Target, the KTSC domain-containing protein from Marinobacter: MKEHEIRARREENRVDSVKIVRSPSNAHEWVILFKDIEGKTFFLISDDDHVCSYPNLDATVEALDALGFARAEVLF

Starting nanobody binder, numbered sequentially along the chain: QVQLVESGGGLVQAGGSLRLSCAASGLTISDYNMGWFRQAPGKEREFVAAIYWGGELMYADSVKGRFTISRDNSKNTQYLQMNSLKPEDTAVYYCAAEDPGGLGYPEDVDYWGQGTQVTVSS

The two are predicted to dock like this:
């Protein structure tokens, strides 16, 4: 799910939860996983359809803050 | 009853190619996160590639540009095309299926195949 899509769903109160998880492809990086109110899950993806991954939690939290999210669950 | 059956493994020379197949029964692959993992002797099982229920593709850094995951929903089968094989790709390759509500980690895999051996000789 791209930034503009997730912003729209957040503004409509259609995002149930946000999780920060280790990347399945690289345990030293983090990815953002959204769950909508229908129980469907999506990764945050870039405009070129790649899953966005972050080298540390600081960068990950900055990305979520820029999307307007006030809370997230971090799973180690 | 869910069953994942891998095939297409074998012995191949370095630089060669193989195509792995995973035929599924008891589930519809387009409703699941599907993937491939591998395990070399004495090592932990590691992520290779995934095709998520939303169509997003993810690859381990070590296989990017060489391996391609795909689905054929009409055959309920996923594939792993492995090109430019290296001796370090030698492992048992496992098909994996995970409910889309999972976290995306290997421990969240709901169903595993029995594995197919890939051996790459130098």
């Amino acid at each position: 799910m791209k930034e503009h899509e997730i912003r729209a769903r957040r503004e409509e109160n259609r995002v149930d939860s946000v999780k920060i998880v280790r990347s399945p492809s690289n345990a030293h990086e983090w990815v953002i996983l959204f769950k909508d109110i229908e129980g469907k899950t999506f990764f945050l993806i870039s405009d070129d359809d790649h899953v966005c991954s972050y080298p540390n939690l600081d960068a990950t939290v900055e990305a979520l803050d820029a999307l307007g999210f006030a809370r997230a669950e971090v799973l180690f | 009853q869910v069953q994942l059956v891998e095939s297409g493994g074998g012995l191949v020379q370095a630089g060669g190619s193989l195509r792995l197949s995973c035929a599924a029964s008891g589930l519809t692959i387009s409703d699941y996160n599907m993937g491939w993992f591998r395990q070399a002797p004495g090592k932990e099982r590691e992520f290779v590639a995934a095709i998520y229920w939303g169509g997003e593709l993810m690859y381990a850094d070590s296989v990017k540009g060489r391996f391609t995951i795909s689905r054929d929903n009409s055959k309920n089968t996923q594939y792993l095309q492995m090109n430019s094989l290296k001796p370090e790709d030698t492992a048992v390759y496992y098909c994996a299926a995970e409910d889309p509500g999972g976290l995306g980690y290997p421990e969240d895999v709901d169903y595993w195949g029995q594995g197919t051996q890939v051996t790459v000789s130098s």

All structures and effects on binding described here are computational predictions, not measurements.

## Mutant 1: positions 58, 59 and 105

The combination of p.Met58His, p.Tyr59Thr and p.Tyr105Gln is evaluated, and the result is a far looser predicted binder than the starting design, which serves as the template. In the template, Met58 in CDR2 rests against target Pro24, Ser25 and Val51, Tyr59 grazes target Ser25, and Tyr105 in CDR3 hydrogen-bonds to the backbone of target Arg22. The mutant cannot be placed reliably on the target, and the loss cannot be assigned to any one mutation. None is retained.

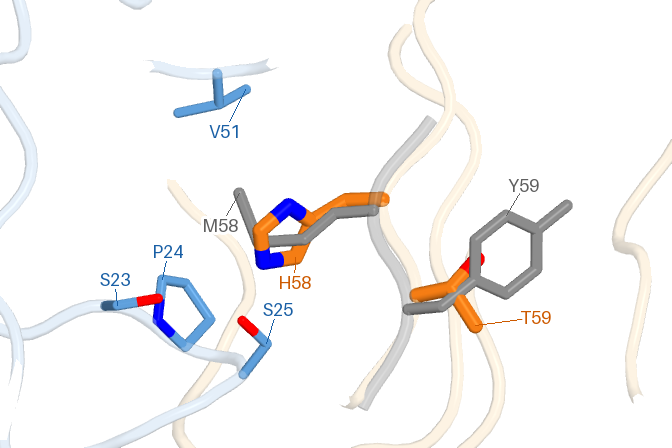
Mutations p.Met58His and p.Tyr59Thr are overlaid on the template pose, with old side chains in gray, new ones in orange and target Ser23, Pro24, Ser25 and Val51 in blue. The close-ups each come from a single predicted structure, whose polar contacts are dashed; some don't hold up in repeat predictions, and the text doesn't count them.

## Mutant 2: position 56

The p.Glu56Ala variant of the binder gains predicted affinity. Glu56 in CDR2 lies against target Ile45, whereas alanine makes only light contact with target Ile45, Asp49 and Val51. Since packing does not obviously improve, the benefit may come from removing a negative charge near the target's Asp49. This mutant becomes the template.

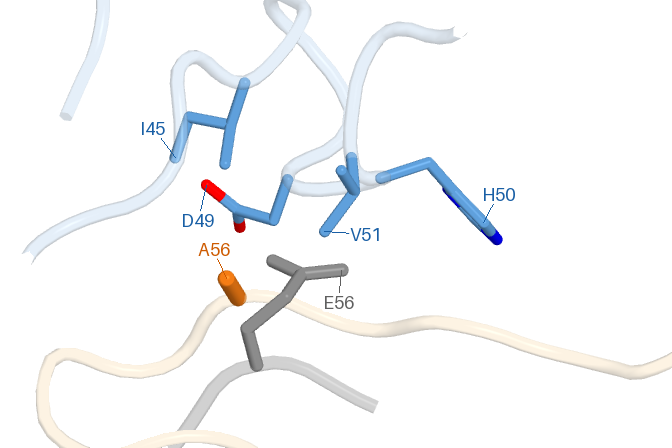
Mutation p.Glu56Ala is shown with target Ile45, Asp49, His50 and Val51.

## Mutant 3: position 52

The binder receives p.Tyr52Trp, and the computed outcome is a steep decline in binding. Tyr52 in CDR2 sits against target Phe43, but with tryptophan no dependable binding mode emerges. The larger double ring probably does not fit the space available there. The template keeps tyrosine.

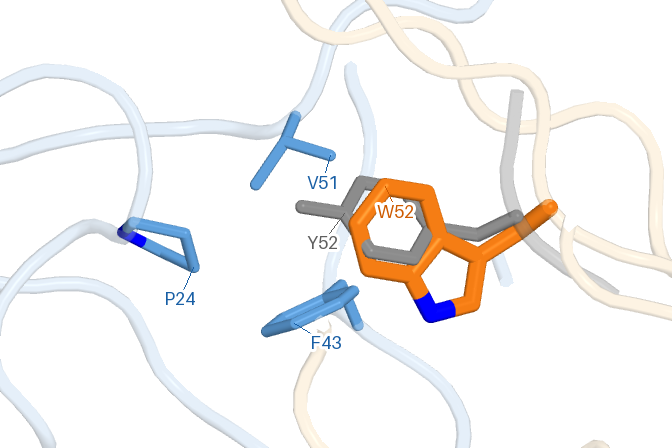
Mutation p.Tyr52Trp is shown with target Pro24, Phe43 and Val51.

## Mutant 4: position 57

Under p.Leu57Met, modelled binding to the target is worse. Leu57 in CDR2 forms backbone-to-backbone hydrogen bonds with target Asp49 and Val51 and lies against target Asp49 and His50. Methionine preserves all but the His50 contact, suggesting that branched leucine fits the imidazole ring better. A new contact between binder Tyr105 and target Arg22 does not compensate, and leucine stays.

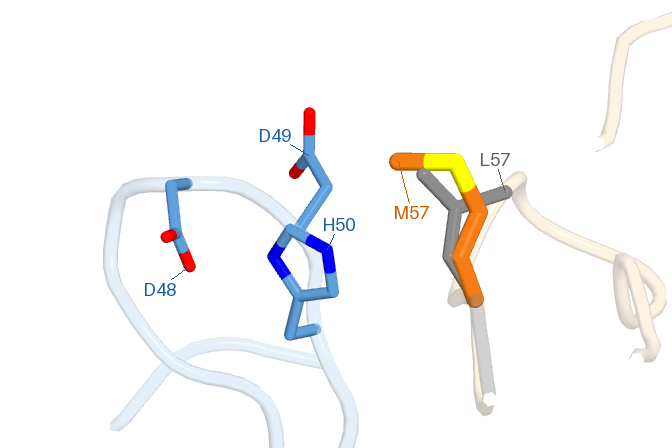
Mutation p.Leu57Met appears beside target Asp48, Asp49 and His50.

## Mutant 5: position 101

The computation for p.Gly101Thr gives essentially unaltered binding. Gly101 in CDR3 has no persistent contact with the target. Threonine brushes target Thr41, and binder Trp53 acquires a hydrogen bond to the backbone of that same residue. These additions bring no evident net benefit, and the template is unchanged.

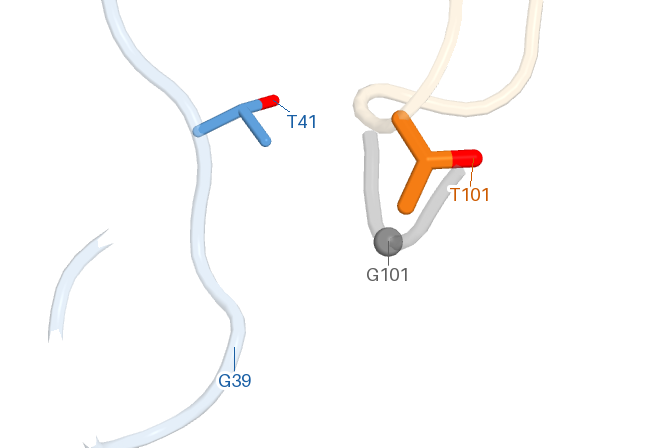
Mutation p.Gly101Thr is shown with target Gly39 and Thr41.

## Mutant 6: position 57

Here p.Leu57Phe is evaluated, and the resulting nanobody is predicted to bind more loosely than the template. Like methionine, phenylalanine maintains the backbone hydrogen bonds to target Asp49 and Val51 but gives up the contact with target His50. Hydrophobicity alone therefore seems insufficient, and the shape of leucine appears to matter. The mutation is dropped.

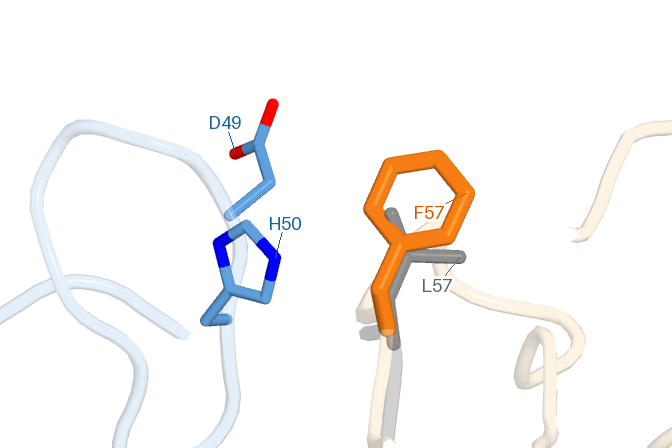
Mutation p.Leu57Phe appears beside target Asp49 and His50.

## Mutant 7: position 103

The p.Leu103Pro variant gains a great deal of predicted affinity. Leu103 in CDR3 only skims target Leu33, whereas proline settles against target Val21, Leu33 and Phe43, a hydrophobic patch on the strands. Binder Met58 also comes into contact with target Phe43. Proline restricts the backbone and may hold the loop in a shape that presents its compact ring to this patch. This mutant becomes the template.

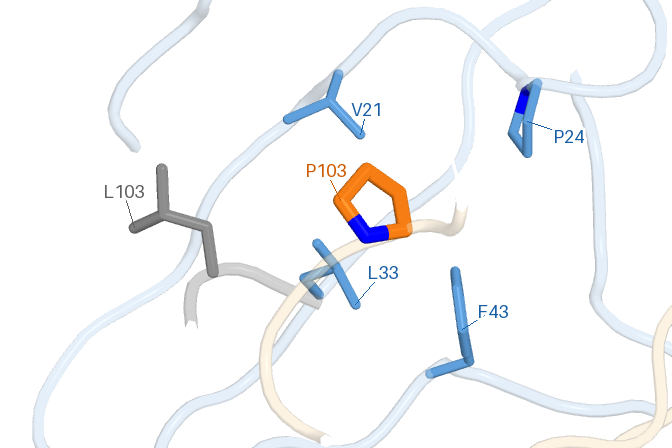
Mutation p.Leu103Pro is shown with target Val21, Pro24, Leu33 and Phe43, with the earlier binder overlaid on the new pose.

## Mutant 8: position 52

The change p.Tyr52Trp is made again, now alongside Pro103, and the predicted outcome is a sharp decline in binding. In this template Tyr52 contacts both Phe43 and Val51 of the target. Tryptophan once more leaves the complex without a well-defined arrangement, which supports a size limit that holds with either version of CDR3. Tyrosine remains.

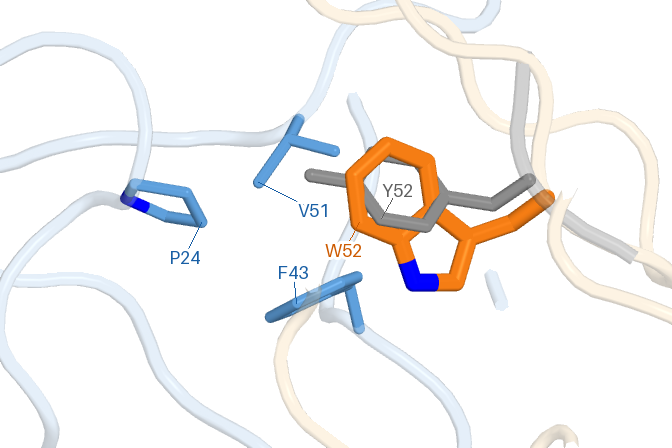
Mutation p.Tyr52Trp is drawn among target Pro24, Phe43 and Val51.

## Mutant 9: position 58

Under p.Met58Val, binding is expected to be much worse. Binder Met58 spans target Pro24, Ser25, Phe43 and Val51, and the valine mutant has no reliable placement. Valine is hydrophobic but short and branched next to the backbone, so it may be unable to reach across this surface. The template is kept.

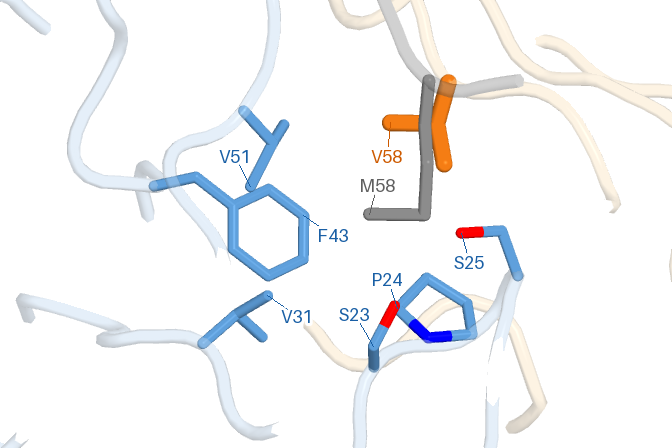
Mutation p.Met58Val is shown with target Ser23, Pro24, Ser25, Val31, Phe43 and Val51.

## Mutant 10: positions 55, 57 and 101

For p.Gly55Arg, p.Leu57Gly and p.Gly101Phe together, computed binding is far weaker. In the template, Gly55 and Gly101 lightly touch target Asp49 and Thr41, respectively, while Leu57 pairs with the target backbone and rests on target Asp49 and His50. No credible complex is obtained for the mutant. Glycine at 57 could loosen that pairing, or either bulky newcomer could crowd the interface, but these effects cannot be separated. All three mutations are discarded.

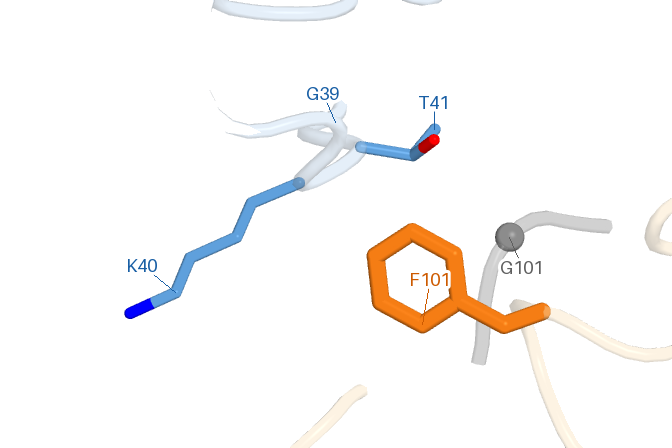
Mutation p.Gly101Phe is overlaid on the template pose near target Gly39, Lys40 and Thr41.

## Mutant 11: position 105

The mutation under evaluation is p.Tyr105Ser, and it yields a far looser predicted binder than the template. Binder Tyr105 hydrogen-bonds to the backbone of target Arg22 and lies against target Arg22 and Pro24. With serine, the position of the binder becomes uncertain. Serine retains a hydroxyl group but presumably lacks the reach and broad packing surface that the ring supplies. Tyrosine is retained.

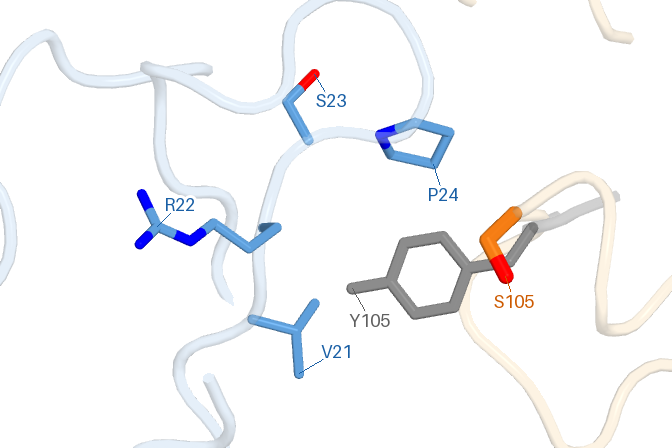
Mutation p.Tyr105Ser appears beside target Val21, Arg22, Ser23 and Pro24.

## Mutant 12: position 105

The p.Tyr105Asn variant loses much of its predicted affinity. Asparagine makes no lasting target contact in place of those with Arg22 and Pro24, and the binder shifts on the target. Binder Trp53 comes away from target Lys40, and binder Pro103 from target Val21 and Leu33. Such dispersed losses suggest that Tyr105 helps to orient the whole nanobody. The template stands.

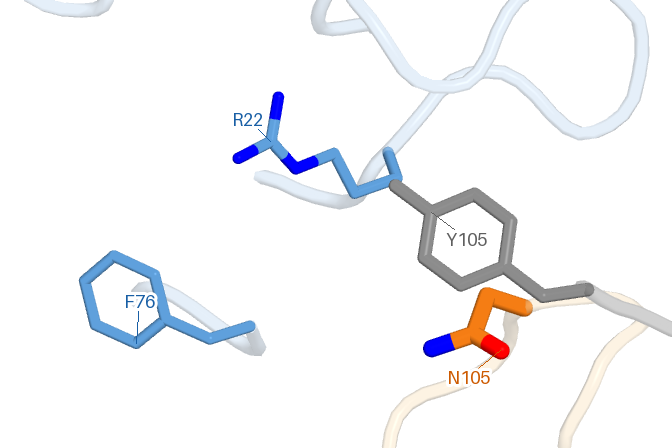
Mutation p.Tyr105Asn is shown with target Arg22 and Phe76, with the earlier binder overlaid on the new pose.

## Mutant 13: positions 56, 57 and 59

Three changes are made to CDR2, p.Ala56Phe, p.Leu57Thr and p.Tyr59Phe, and the modelled outcome is a large decline in binding. In the template, Ala56 sits at the fringe of target Phe43, Ile45, Asp49 and Val51, while Leu57 and Tyr59 both contact target His50. The mutant adopts no convincing bound position. Crowding at 56 and the loss of leucine at 57 are plausible causes, although no mutation is isolated here. None is carried forward.

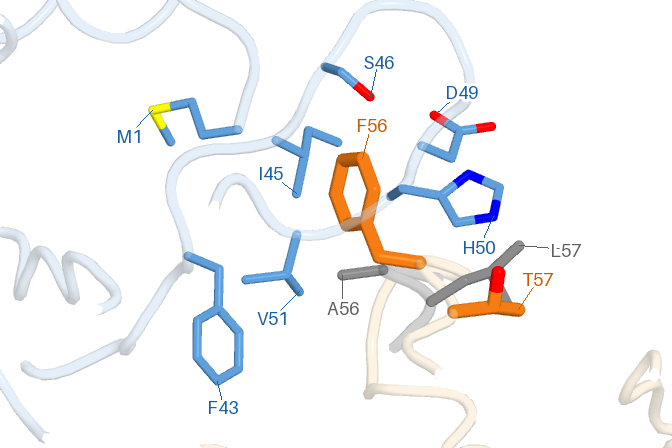
Mutations p.Ala56Phe and p.Leu57Thr are overlaid on the template pose near target residues including Phe43, Ile45, Asp49, His50 and Val51.

## Mutant 14: position 58

Under p.Met58Ser, predicted binding is far worse. A small polar side chain replaces the methionine that bridges target Pro24, Ser25, Phe43 and Val51, and the complex can no longer be modelled with confidence. Together with the valine result, this points to a need for a nonpolar side chain of sufficient length. The mutation is not adopted.

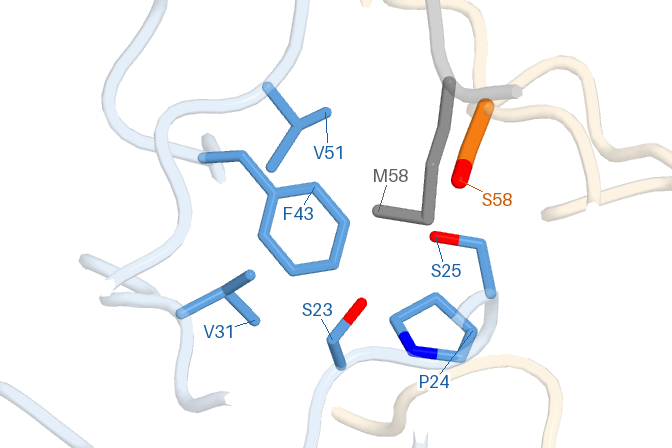
Mutation p.Met58Ser is drawn among target Ser23, Pro24, Ser25, Val31, Phe43 and Val51.

## Mutant 15: position 52

For p.Tyr52Phe, computed binding is about the same as that of the template. Phenylalanine preserves the contacts with target Phe43 and Val51, so the single ring appears to matter more than the hydroxyl group. Binder Pro103 loses its contacts with target Leu33 and Phe43 at no apparent cost, a sign that these alone may not explain the benefit of proline. The template keeps Tyr52.

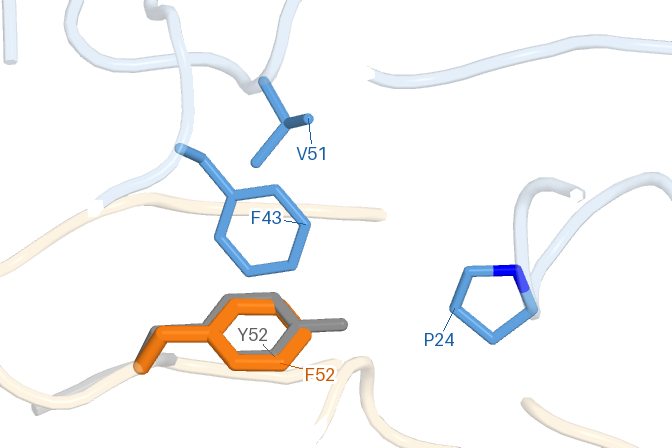
Mutation p.Tyr52Phe is shown with target Pro24, Phe43 and Val51.

## Mutant 16: positions 58, 98 and 101

The set p.Met58Leu, p.Glu98Leu and p.Gly101Asn is evaluated, and the resulting nanobody is predicted to bind more tightly than the template. Leu58 keeps the contacts with target Pro24, Ser25 and Val51 but not Phe43, consistent with leucine having a reach that valine and serine lack. In CDR3, residue 98 has no stable target contact before or after, and Asn101 adds a glancing contact with target Gly39 to the existing one with Thr41. The contacts do not clearly explain the gain, and no single mutation can be credited. All three enter the template.

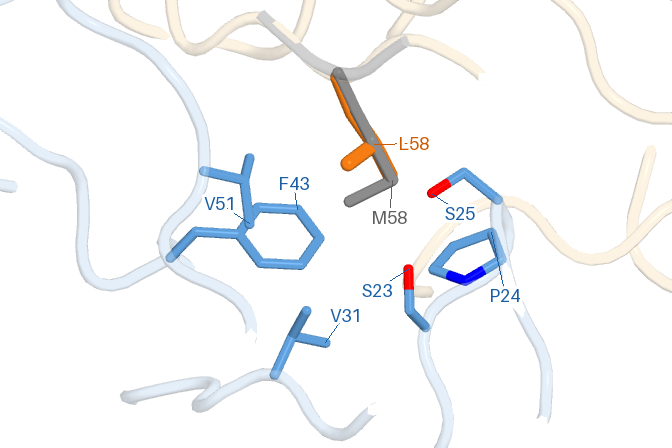
Mutation p.Met58Leu is shown with target Ser23, Pro24, Ser25, Val31, Phe43 and Val51.

## Mutant 17: position 54

The p.Gly54Ser variant gains predicted affinity. Neither glycine nor serine at this CDR2 position touches the target consistently, so the effect is probably indirect, perhaps through a less flexible loop. Binder Trp53 gains a hydrogen bond to the backbone of target Thr41, and binder Asn101 also forms one with Thr41, while binder Tyr52 loses contact with target Val51. This mutant becomes the template.

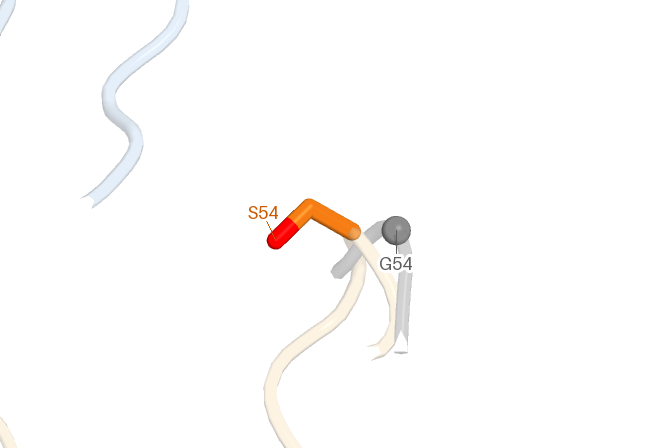
Mutation p.Gly54Ser is shown with no target residue near enough to be drawn.

## Mutant 18: position 104

The binder receives p.Gly104Phe, and the expected outcome is a severe decline in binding. Both residues at this CDR3 position make only marginal contact with target Pro24. Binder Ser54 gains a contact with target Phe42, but the hydrogen bond from binder Asn101 to target Thr41 disappears. These modest changes hardly account for so large a loss; glycine may permit a loop conformation between Pro103 and Tyr105 that phenylalanine disfavors. The mutation is discarded.

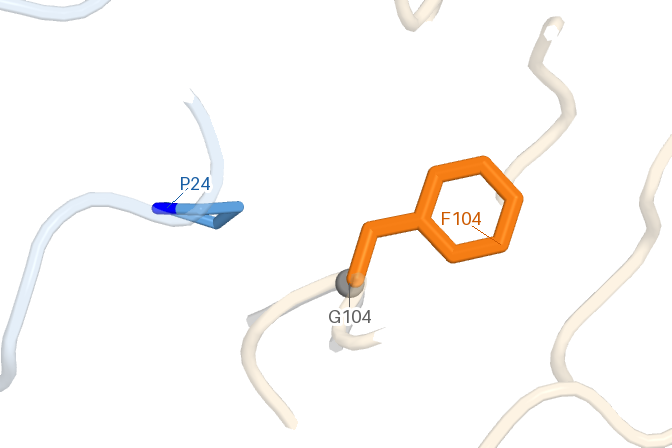
Mutation p.Gly104Phe appears beside target Pro24.

## Final design and target preferences

The best design overall is mutant 17: QVQLVESGGGLVQAGGSLRLSCAASGLTISDYNMGWFRQAPGKEREFVAAIYWSGALLYADSVKGRFTISRDNSKNTQYLQMNSLKPEDTAVYYCAALDPNGPGYPEDVDYWGQGTQVTVSS

It carries p.Gly54Ser, p.Glu56Ala, p.Met58Leu, p.Glu98Leu, p.Gly101Asn and p.Leu103Pro. Its predicted binding is far stronger than that of the starting design, and its interface is modelled with confidence.

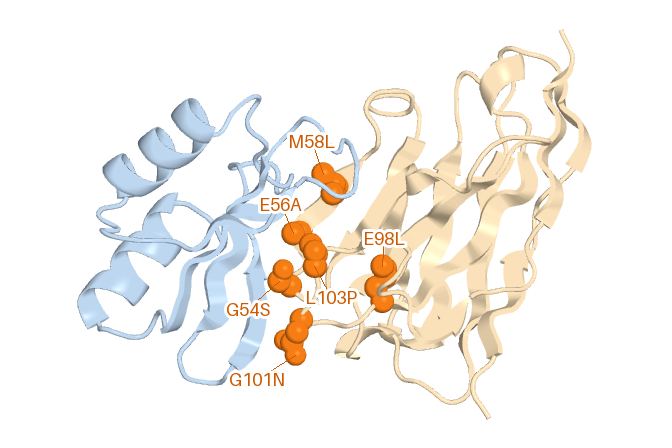
The whole final complex is shown with the target in pale blue, the binder in pale orange and the side chains that differ from the start as orange spheres.

The predictions favor a binder that engages this target through closely fitted side chains in both CDR2 and CDR3. In CDR2, they favor leucine at 57, which pairs with the backbone of target Asp49 and Val51 and, together with Tyr59, contacts target His50. Position 58 suits methionine or leucine, nonpolar and long enough to span target Pro24, Ser25 and Val51. Position 52 suits a single aromatic ring, tyrosine or phenylalanine, against target Phe43. Alanine is preferred to glutamate at 56, and serine to glycine at 54.

In CDR3, the predictions favor proline at 103 against target Val21 and Leu33, glycine at 104, and tyrosine at 105 for both its hydrogen bond to target Arg22 and its packing against Arg22 and Pro24. Binder Asn101 and Trp53 hydrogen-bond to target Thr41, and framework Phe47 covers target Pro24 and Ser25, although their individual contributions are untested. Also untested is a possible repulsion between binder Asp61 and target Glu29.

The changes to avoid, according to the predictions, are tryptophan at 52, methionine or phenylalanine at 57, short side chains at 58, a bulky ring at 104 and small polar replacements for Tyr105.